# Changing a minibinder against Csm2

The starting design is a 68-residue minibinder that lays two helices against a mostly helical surface of the CRISPR system Cms protein Csm2 from Caldicellulosiruptor. All structures and binding outcomes here are computed predictions, not experimental measurements.

Target sequence: MQKQKANQYNDEQNNRENKIWGDFVIEKMNLLLDKEKDRDGLLFYETAEEIGKMLVGKITMTQIRKVFSEIQKKSKIKNKINPKQEVKRIEMIMAYTVGRFRSDKNKNDWQSFFKVVKKAGDMVIQNKWTFDDYKNFFEAIIAYYRYHGGREQ

Starting design: SERERRLRKRRNEAVGASRLIELLDERGIDDGAIIDRLFDEVFDAIEAADDLDEAEVRRAVREIVDRV

Modelled complex:
């Protein structure tokens, strides 16, 4: 009994110590799966703000802007593309980008941002988000990133 | 209400940031100091206005970029 409780306690403590901010944010994004529970969009924008704040000083505006530019280009011609295939393509681009930074001091911030991109894309694949919802979420992330002091330089 | 006003400001900032990035890409603007200034001008214009709809935000952004 006590041995099992001690092991369970250590596992829970280790899980908290090994988690990165992306792990907590993607759990919060689960609350965005049901639009009826967020009709005024407050949680949507609060979650985007949290992500934007976490990225300030860790990933440059140039780096984030490049990912968003890929999303923006495809949203203009969305009737000619499969939204589910497109979110997976953007995920692949992000995986490639993150791989370049696996030895960087901010690697956990890159991994966290990847988790966000993947989670948002999964919500499109699950038919919980449209591609417009996906795009709007990243628009909000960039706006909050800038609002909280994110810079090109 | 004040809550609705704040949400509208945040939505307008998202729209403004999106439109600005679109125009930066279209016009090949990649100078970091210019880009930082343009973001400041866009957000200042949104803050200064009481009520903008999306079309007005997009027009304001274009006018700001056109001056570059």
């Amino acid at each position: 009994m006590q041995k099992q409780k001690a092991n369970q306690y250590n596992d829970e403590q280790n899980n908290r110590e090994n988690k990165i901010w992306g792990d907590f944010v993607i759990e919060k994004m689960n609350l965005l799966l049901d639009k009826e529970k967020d009709r005024d969009g407050l949680l949507f924008y609060e979650t985007a703000e949290e992500i934007g704040k976490m990225l300030v000083g860790k990933i440059t505006m140039t780096q984030i802007r490049k990912v968003f530019s890929e999303i923006q280009k495809k949203s203009k011609i969305k009737n000619k593309i499969n939204p589910k295939q497109e979110v997976k393509r953007i995920e692949m681009i992000m995986a490639y980008t993150v791989g370049r930074f696996r030895s960087d001091k901010n690697k956990n911030d890159w991994q966290s941002f990847f988790k966000v991109v993947k989670k948002a894309g999964d919500m499109v694949i699950q038919n919980k988000w449209t591609f417009d919802d996906y795009k709007n979420f990243f628009e909000a992330i960039i706006a909050y990133y800038r609002y909280h002091g994110g810079r090109e330089q | 209400s004040e809550r609705e006003r704040r949400l509208r400001k945040r939505r307008n900032e998202a729209v403004g940031a999106s439109r600005l990035i679109e125009l930066l890409d279209e016009r090949g603007i990649d100078d970091g100091a210019i880009i930082d200034r343009l973001f400041d001008e866009v957000f200042d214009a949104i803050e200064a206005a009481d009520d903008l709809d999306e079309a007005e935000v997009r027009r304001a952004v274009r006018e700001i970029v056109d001056r570059v």

The binder's first helix runs past target Tyr45, Ala143, Phe68 and Lys76. Its second meets target Arg146 and the loop carrying Arg151 and Glu152. Each candidate makes one change to the current lead, the best design so far, and is compared with it.

## Phe39 to Tyr

Binder Phe39 rests against target Met61 and Arg146. What does adding a hydroxyl do?

Predicted binding is reduced, so Phe39 stays. Tyrosine keeps both contacts, suggesting that its hydroxyl gives up some water without gaining a partner.

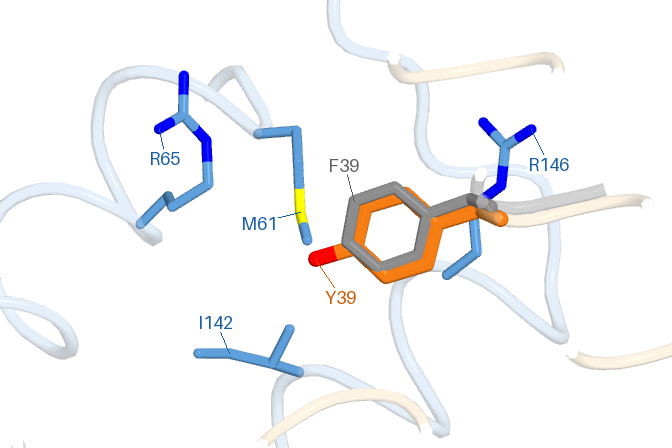
Phe39 to Tyr, with the old side chain gray, the new one orange, and target residues including Met61 and Arg146 blue. Each close-up shows one of several predicted models, with close polar atoms joined by dashes; the description keeps to bonds found in a majority of the models.

## Asp36 to Glu

Binder Asp36 forms a salt bridge and a backbone hydrogen bond with target Arg146, touches Arg151, and hydrogen-bonds to the Glu152 backbone. How does a longer acid fare?

It is inferior by the score. Glutamate bridges to target Arg151 instead of Arg146, and binder Asp40 loses its own Arg151 bridge. The extra length apparently upsets a shared charge network.

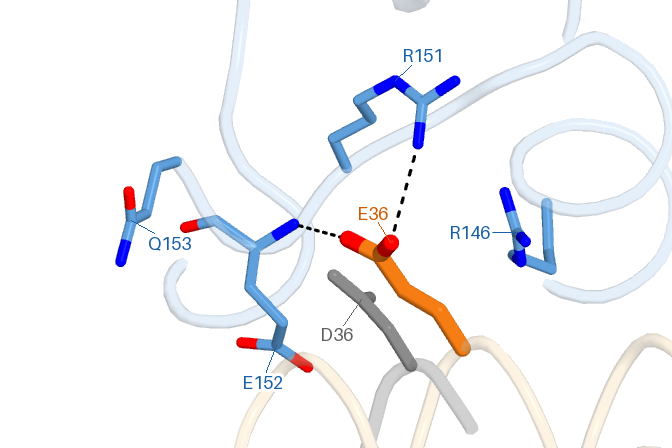
Asp36 to Glu, beside target Arg146, Arg151 and Glu152.

## Glu13 to Lys

Binder Glu13 only grazes target Ala143 and Tyr147. Does reversing its charge matter?

The change is expected to hurt. Lysine makes the same marginal contacts, which leave the result unexplained.

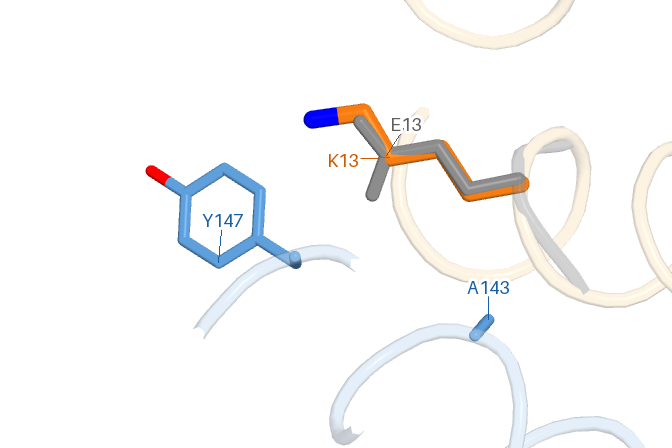
Glu13 to Lys, near target Ala143 and Tyr147.

## Ala17 to Trp

Binder Ala17 sits against target Ala143. What happens with a large aromatic here?

The candidate is less likely to bind, by the model, and its placement becomes uncertain. The helices probably approach too closely to admit tryptophan.

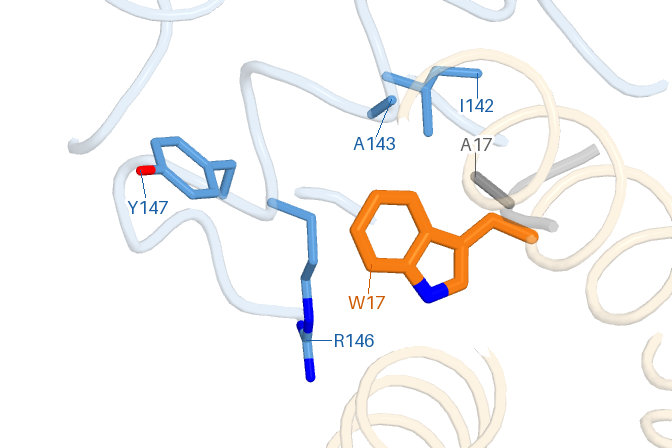
Ala17 to Trp, with target Ile142, Ala143, Arg146 and Tyr147.

## Arg10 to Glu

Binder Arg10 leans on target Tyr144. How does an acid compare?

Predicted binding is reduced, and no reliable arrangement emerges. Glutamate may offer less packing surface while bringing negative charge toward target Glu46 and Glu49.

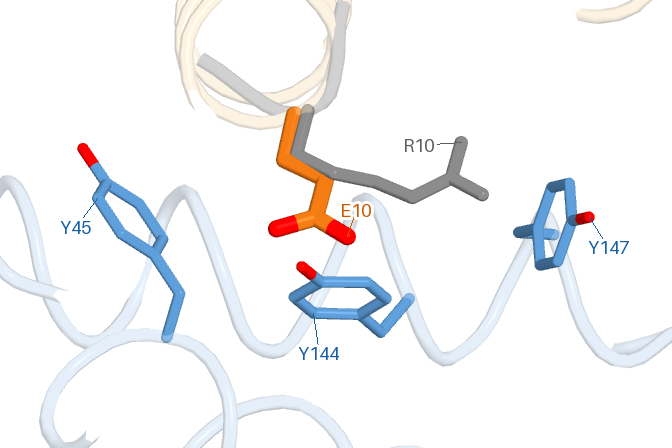
Arg10 to Glu, near target Tyr45, Tyr144 and Tyr147.

## Ala17 to Gly

The methyl group of binder Ala17 meets target Ala143. What follows from removing it?

This is expected to hurt greatly, and the binder cannot be placed with confidence. Glycine probably sacrifices a snug contact along with some helix stability.

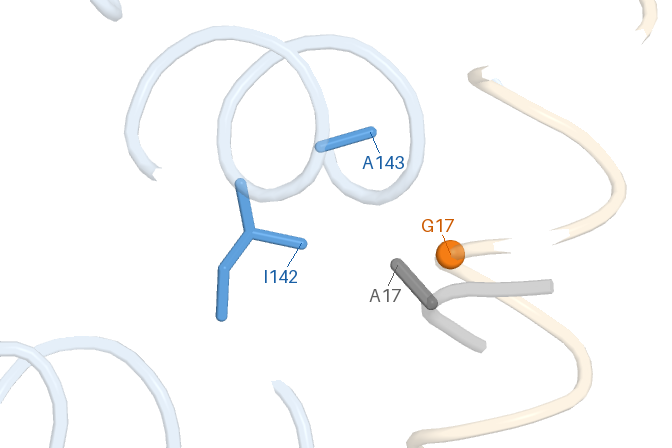
Ala17 to Gly, opposite target Ile142 and Ala143.

## Asp36 to Thr

Binder Asp36 ties target Arg146 to the loop at Glu152. How does a small, neutral, polar residue perform?

It is far inferior by the score, with no dependable bound structure. Threonine cannot form a salt bridge, which likely contributes.

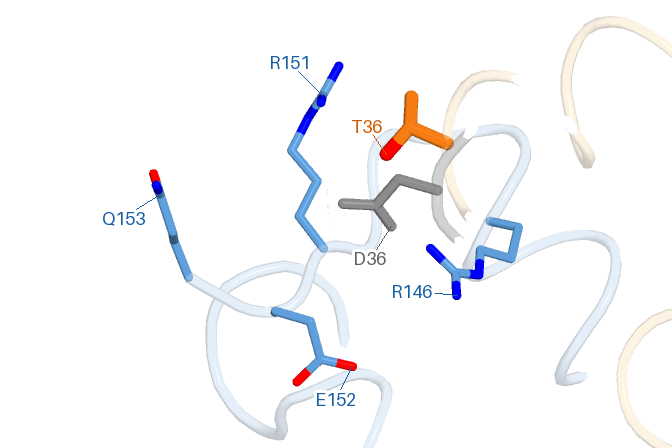
Asp36 to Thr, alongside target Arg146, Arg151 and Glu152.

## Asp36 to Trp

Binder Asp36 also lies against target Arg151 and Glu152. What does a broad ring do there?

Binding becomes much less likely, by the model, and the docking is unresolved. Tryptophan removes the charge and may crowd the target loop.

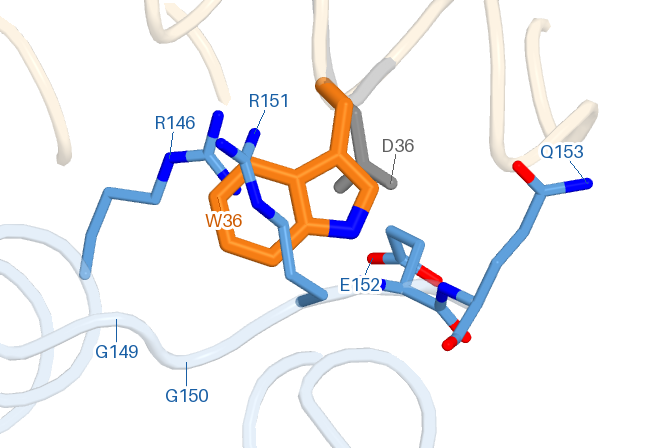
Asp36 to Trp, overlaid on the earlier design's pose, with target Arg146, Arg151 and Glu152.

## Glu22 to Leu

Binder Glu22 lies along target Lys76 and forms a salt bridge with it. What is the effect of a hydrophobic replacement?

Predicted binding is reduced. The new contacts are uncertain, but losing the charge pair is a plausible cause.

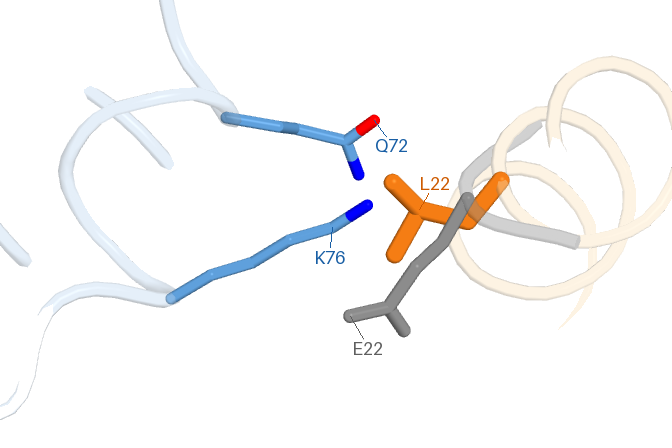
Glu22 to Leu, near target Gln72 and Lys76.

## Ile21 to Leu

Binder Ile21 nestles among target Arg65, Phe68 and Ile142. Does moving its branch point matter?

The change is expected to hurt. Leucine keeps those neighbors, but binder Asp25 loses its hydrogen bond to target Ser69, and binder Asp36 its packing against target Glu152. The altered shape may shift how the binder sits.

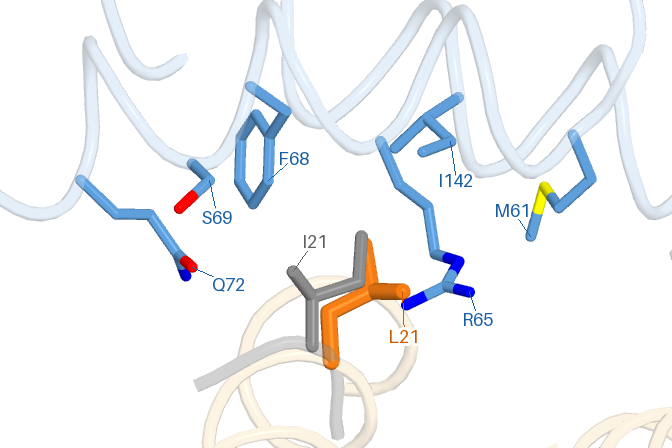
Ile21 to Leu, among target Arg65, Phe68, Ser69 and Ile142.

## Ile21 to Trp

Binder Ile21 covers the patch around target Phe68 and Ile142. How does a larger hydrophobic residue compare?

It is inferior by the score and yields no trustworthy placement. Considering leucine too, this patch seems to select for shape as well as hydrophobicity.

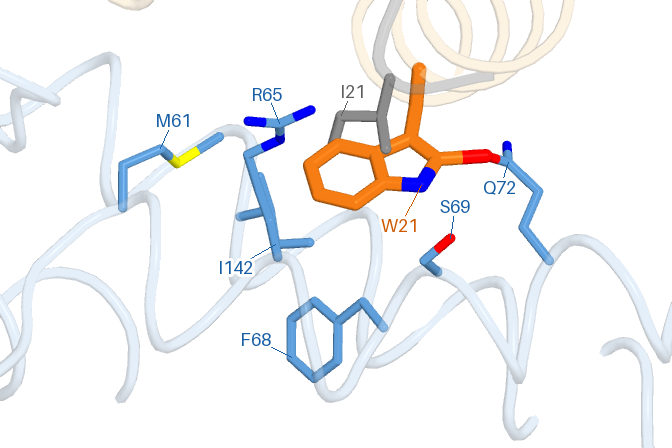
Ile21 to Trp, with target Met61, Arg65, Phe68 and Ile142.

## Ala14 to Tyr

Binder Ala14 touches target Glu139. What does tyrosine bring?

The candidate is less likely to bind, by the model. Its bound arrangement is unclear, though the ring may be too bulky for this spot.

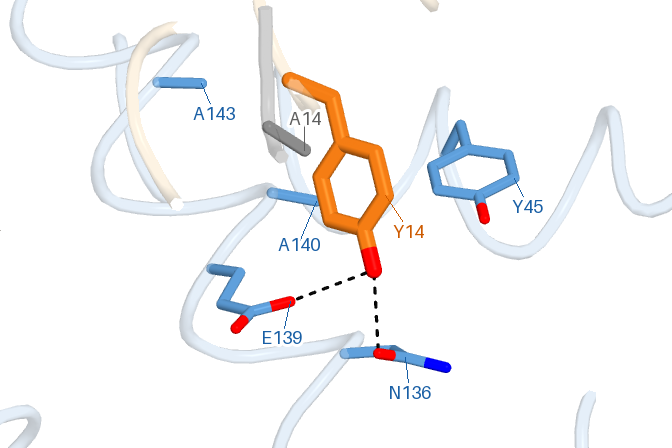
Ala14 to Tyr, near target Tyr45, Glu139 and Ala140.

## Ile35 to Lys

Binder Ile35 rests on target Glu152. What comes of placing a positive charge here?

Predicted binding is reduced, so the starting design remains the current lead. Lysine forms a salt bridge with target Glu152 but also approaches Arg65, and binder Asp25 loses its bond to target Ser69. Repulsion and that loss may outweigh the new pair.

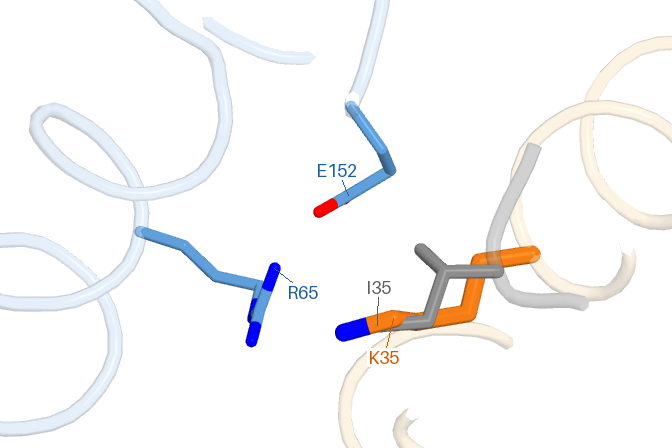
Ile35 to Lys, with target Arg65 and Glu152.

## Glu13 to His

Binder Glu13 hardly reaches target Ala143 and Tyr147. How does histidine fare?

Predicted binding is improved, and His13 enters the current lead. It settles against target Tyr147, suggesting that a compact ring supplies packing that neither glutamate nor lysine provides.

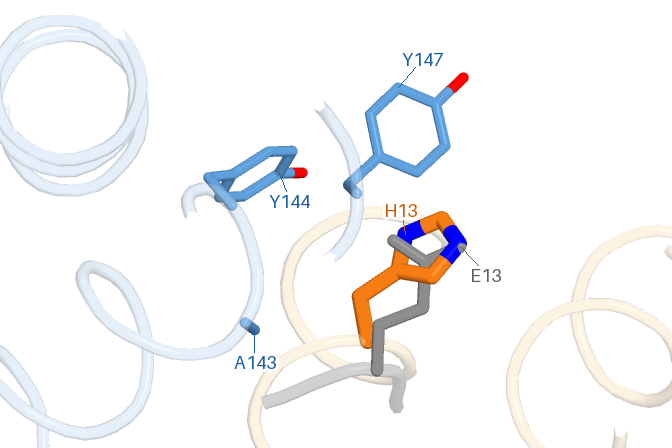
Glu13 to His, beside target Ala143, Tyr144 and Tyr147.

## Ala14 to Trp

In the current lead, binder Ala14 contacts target Glu139 and Ala140. What does tryptophan do here?

It is expected to hurt greatly, so Ala14 stays. Tryptophan reaches target Tyr45 and Ala140, but binder Arg10 loses target Tyr45 and Tyr144, and binder Leu7 loses target Asp40. As with tyrosine, bulk probably pries this stretch of helix away.

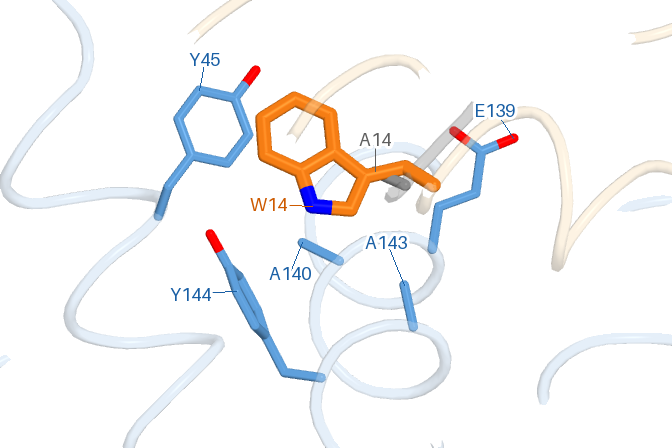
Ala14 to Trp, among target Tyr45, Glu139, Ala140 and Tyr144.

## Ser18 to Tyr

Binder Ser18 touches target Phe68 and Glu139 and hydrogen-bonds to Gln72 and Glu139. How does a larger hydroxyl-bearing residue compare?

It is far inferior by the score and is dropped. Tyrosine contacts target Gln72, Lys135 and Glu139 and keeps a backbone bond to Gln72, but loses Phe68 and the side-chain hydrogen bonds. The ring probably cannot fit where serine sits.

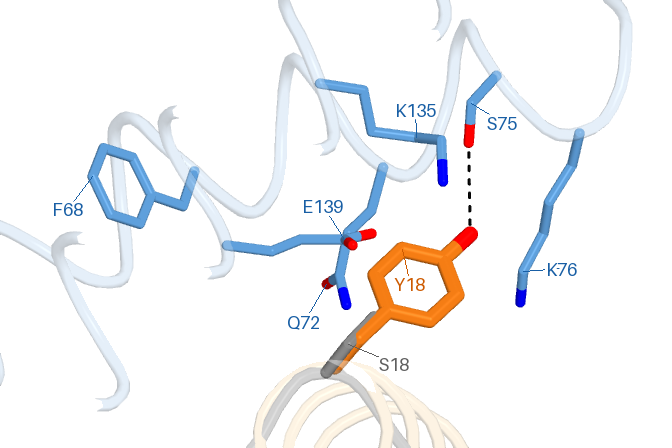
Ser18 to Tyr, with target Phe68, Gln72, Lys135 and Glu139.

## Ser18 to Gly

Binder Ser18 uses its side chain to engage target Phe68, Gln72 and Glu139. What happens without that side chain?

Predicted binding is greatly improved, and Gly18 joins His13 in the current lead. Glycine keeps only the backbone bond to target Gln72, while binder Glu22 gains packing and a backbone bond there, and binder Arg11 meets target Tyr45. The helix may seat more closely, repaying the lost hydrogen bonds.

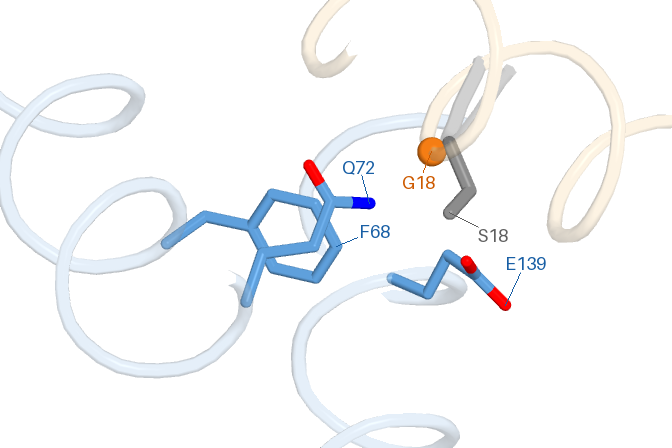
Ser18 to Gly, facing target Phe68, Gln72 and Glu139.

## Arg10 to Tyr

Binder Arg10 now lies against target Tyr45 and Tyr144 and forms a salt bridge with Glu49. What follows from exchanging its charge for a ring?

The change is expected to help and is carried forward. Tyrosine contacts target Leu42, Tyr45, Glu46, Glu49 and Tyr144, with a hydrogen bond to Glu49. Binder His13 also gains packing and a hydrogen bond with target Tyr144. This broader fit seems to outweigh losing binder Arg11's contact with target Tyr45 and the backbone bonds to target Gln72.

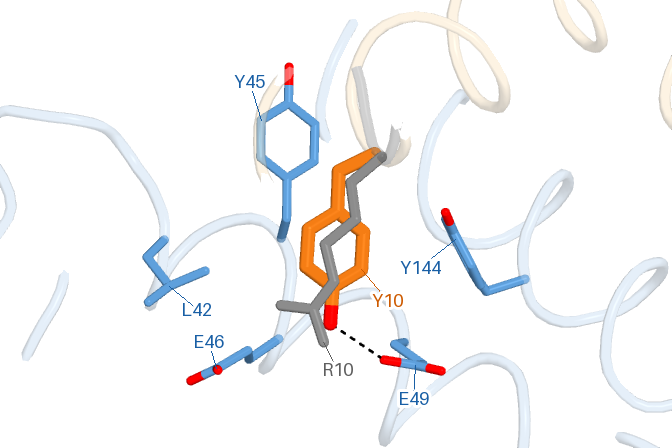
Arg10 to Tyr, among target Leu42, Tyr45, Glu46, Glu49 and Tyr144.

## Val15 to Arg

Binder Val15 just brushes target Glu139. What does a long, positive side chain do?

Predicted binding is essentially unchanged, and Val15 stays. Arginine finds no lasting partner, probably because it faces solvent. Elsewhere, binder Arg11 gains contacts with target Asp40 and Tyr45, while binder Glu26 loses its salt bridge with target Lys76.

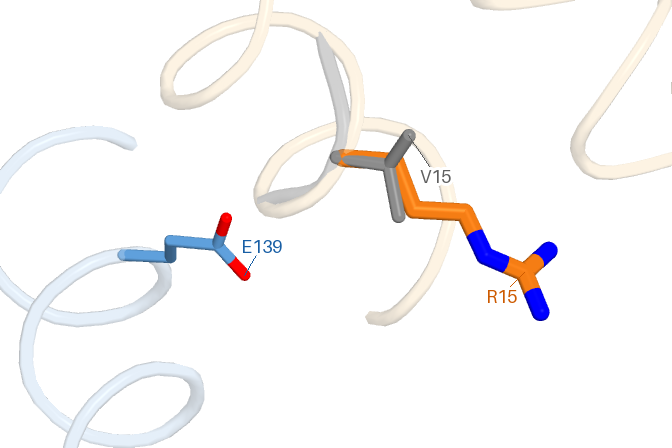
Val15 to Arg, near target Glu139.

## The final design

The best design combines Arg10 to Tyr, Glu13 to His and Ser18 to Gly. It is far superior to the start by the score, and its interface is predicted with confidence.

Final sequence: SERERRLRKYRNHAVGAGRLIELLDERGIDDGAIIDRLFDEVFDAIEAADDLDEAEVRRAVREIVDRV

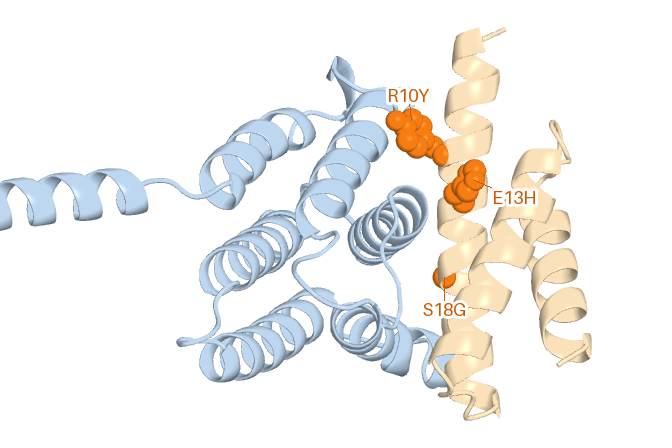
The whole final complex, with the target pale blue, the binder pale orange and side chains that differ from the start as orange spheres.

## What this target wants

Along the binder's first helix, the predictions favor polar rings at positions 10 and 13, against target Tyr45, Tyr144 and Tyr147. Small residues follow: alanine at 14 and 17, and glycine at 18. Large aromatics are disfavored at all three, and so is glycine at 17. Position 21 favors isoleucine over leucine or tryptophan against target Phe68 and Ile142, and position 22 favors glutamate over leucine near target Lys76.

On the second helix, the predictions favor aspartate at 36, which joins binder Asp40 in pairing with target Arg146 and Arg151, and phenylalanine over tyrosine at 39. They argue against lengthening or neutralizing binder Asp36, placing glutamate at 10, or introducing lysine at 13 or at 35, where it approaches target Arg65.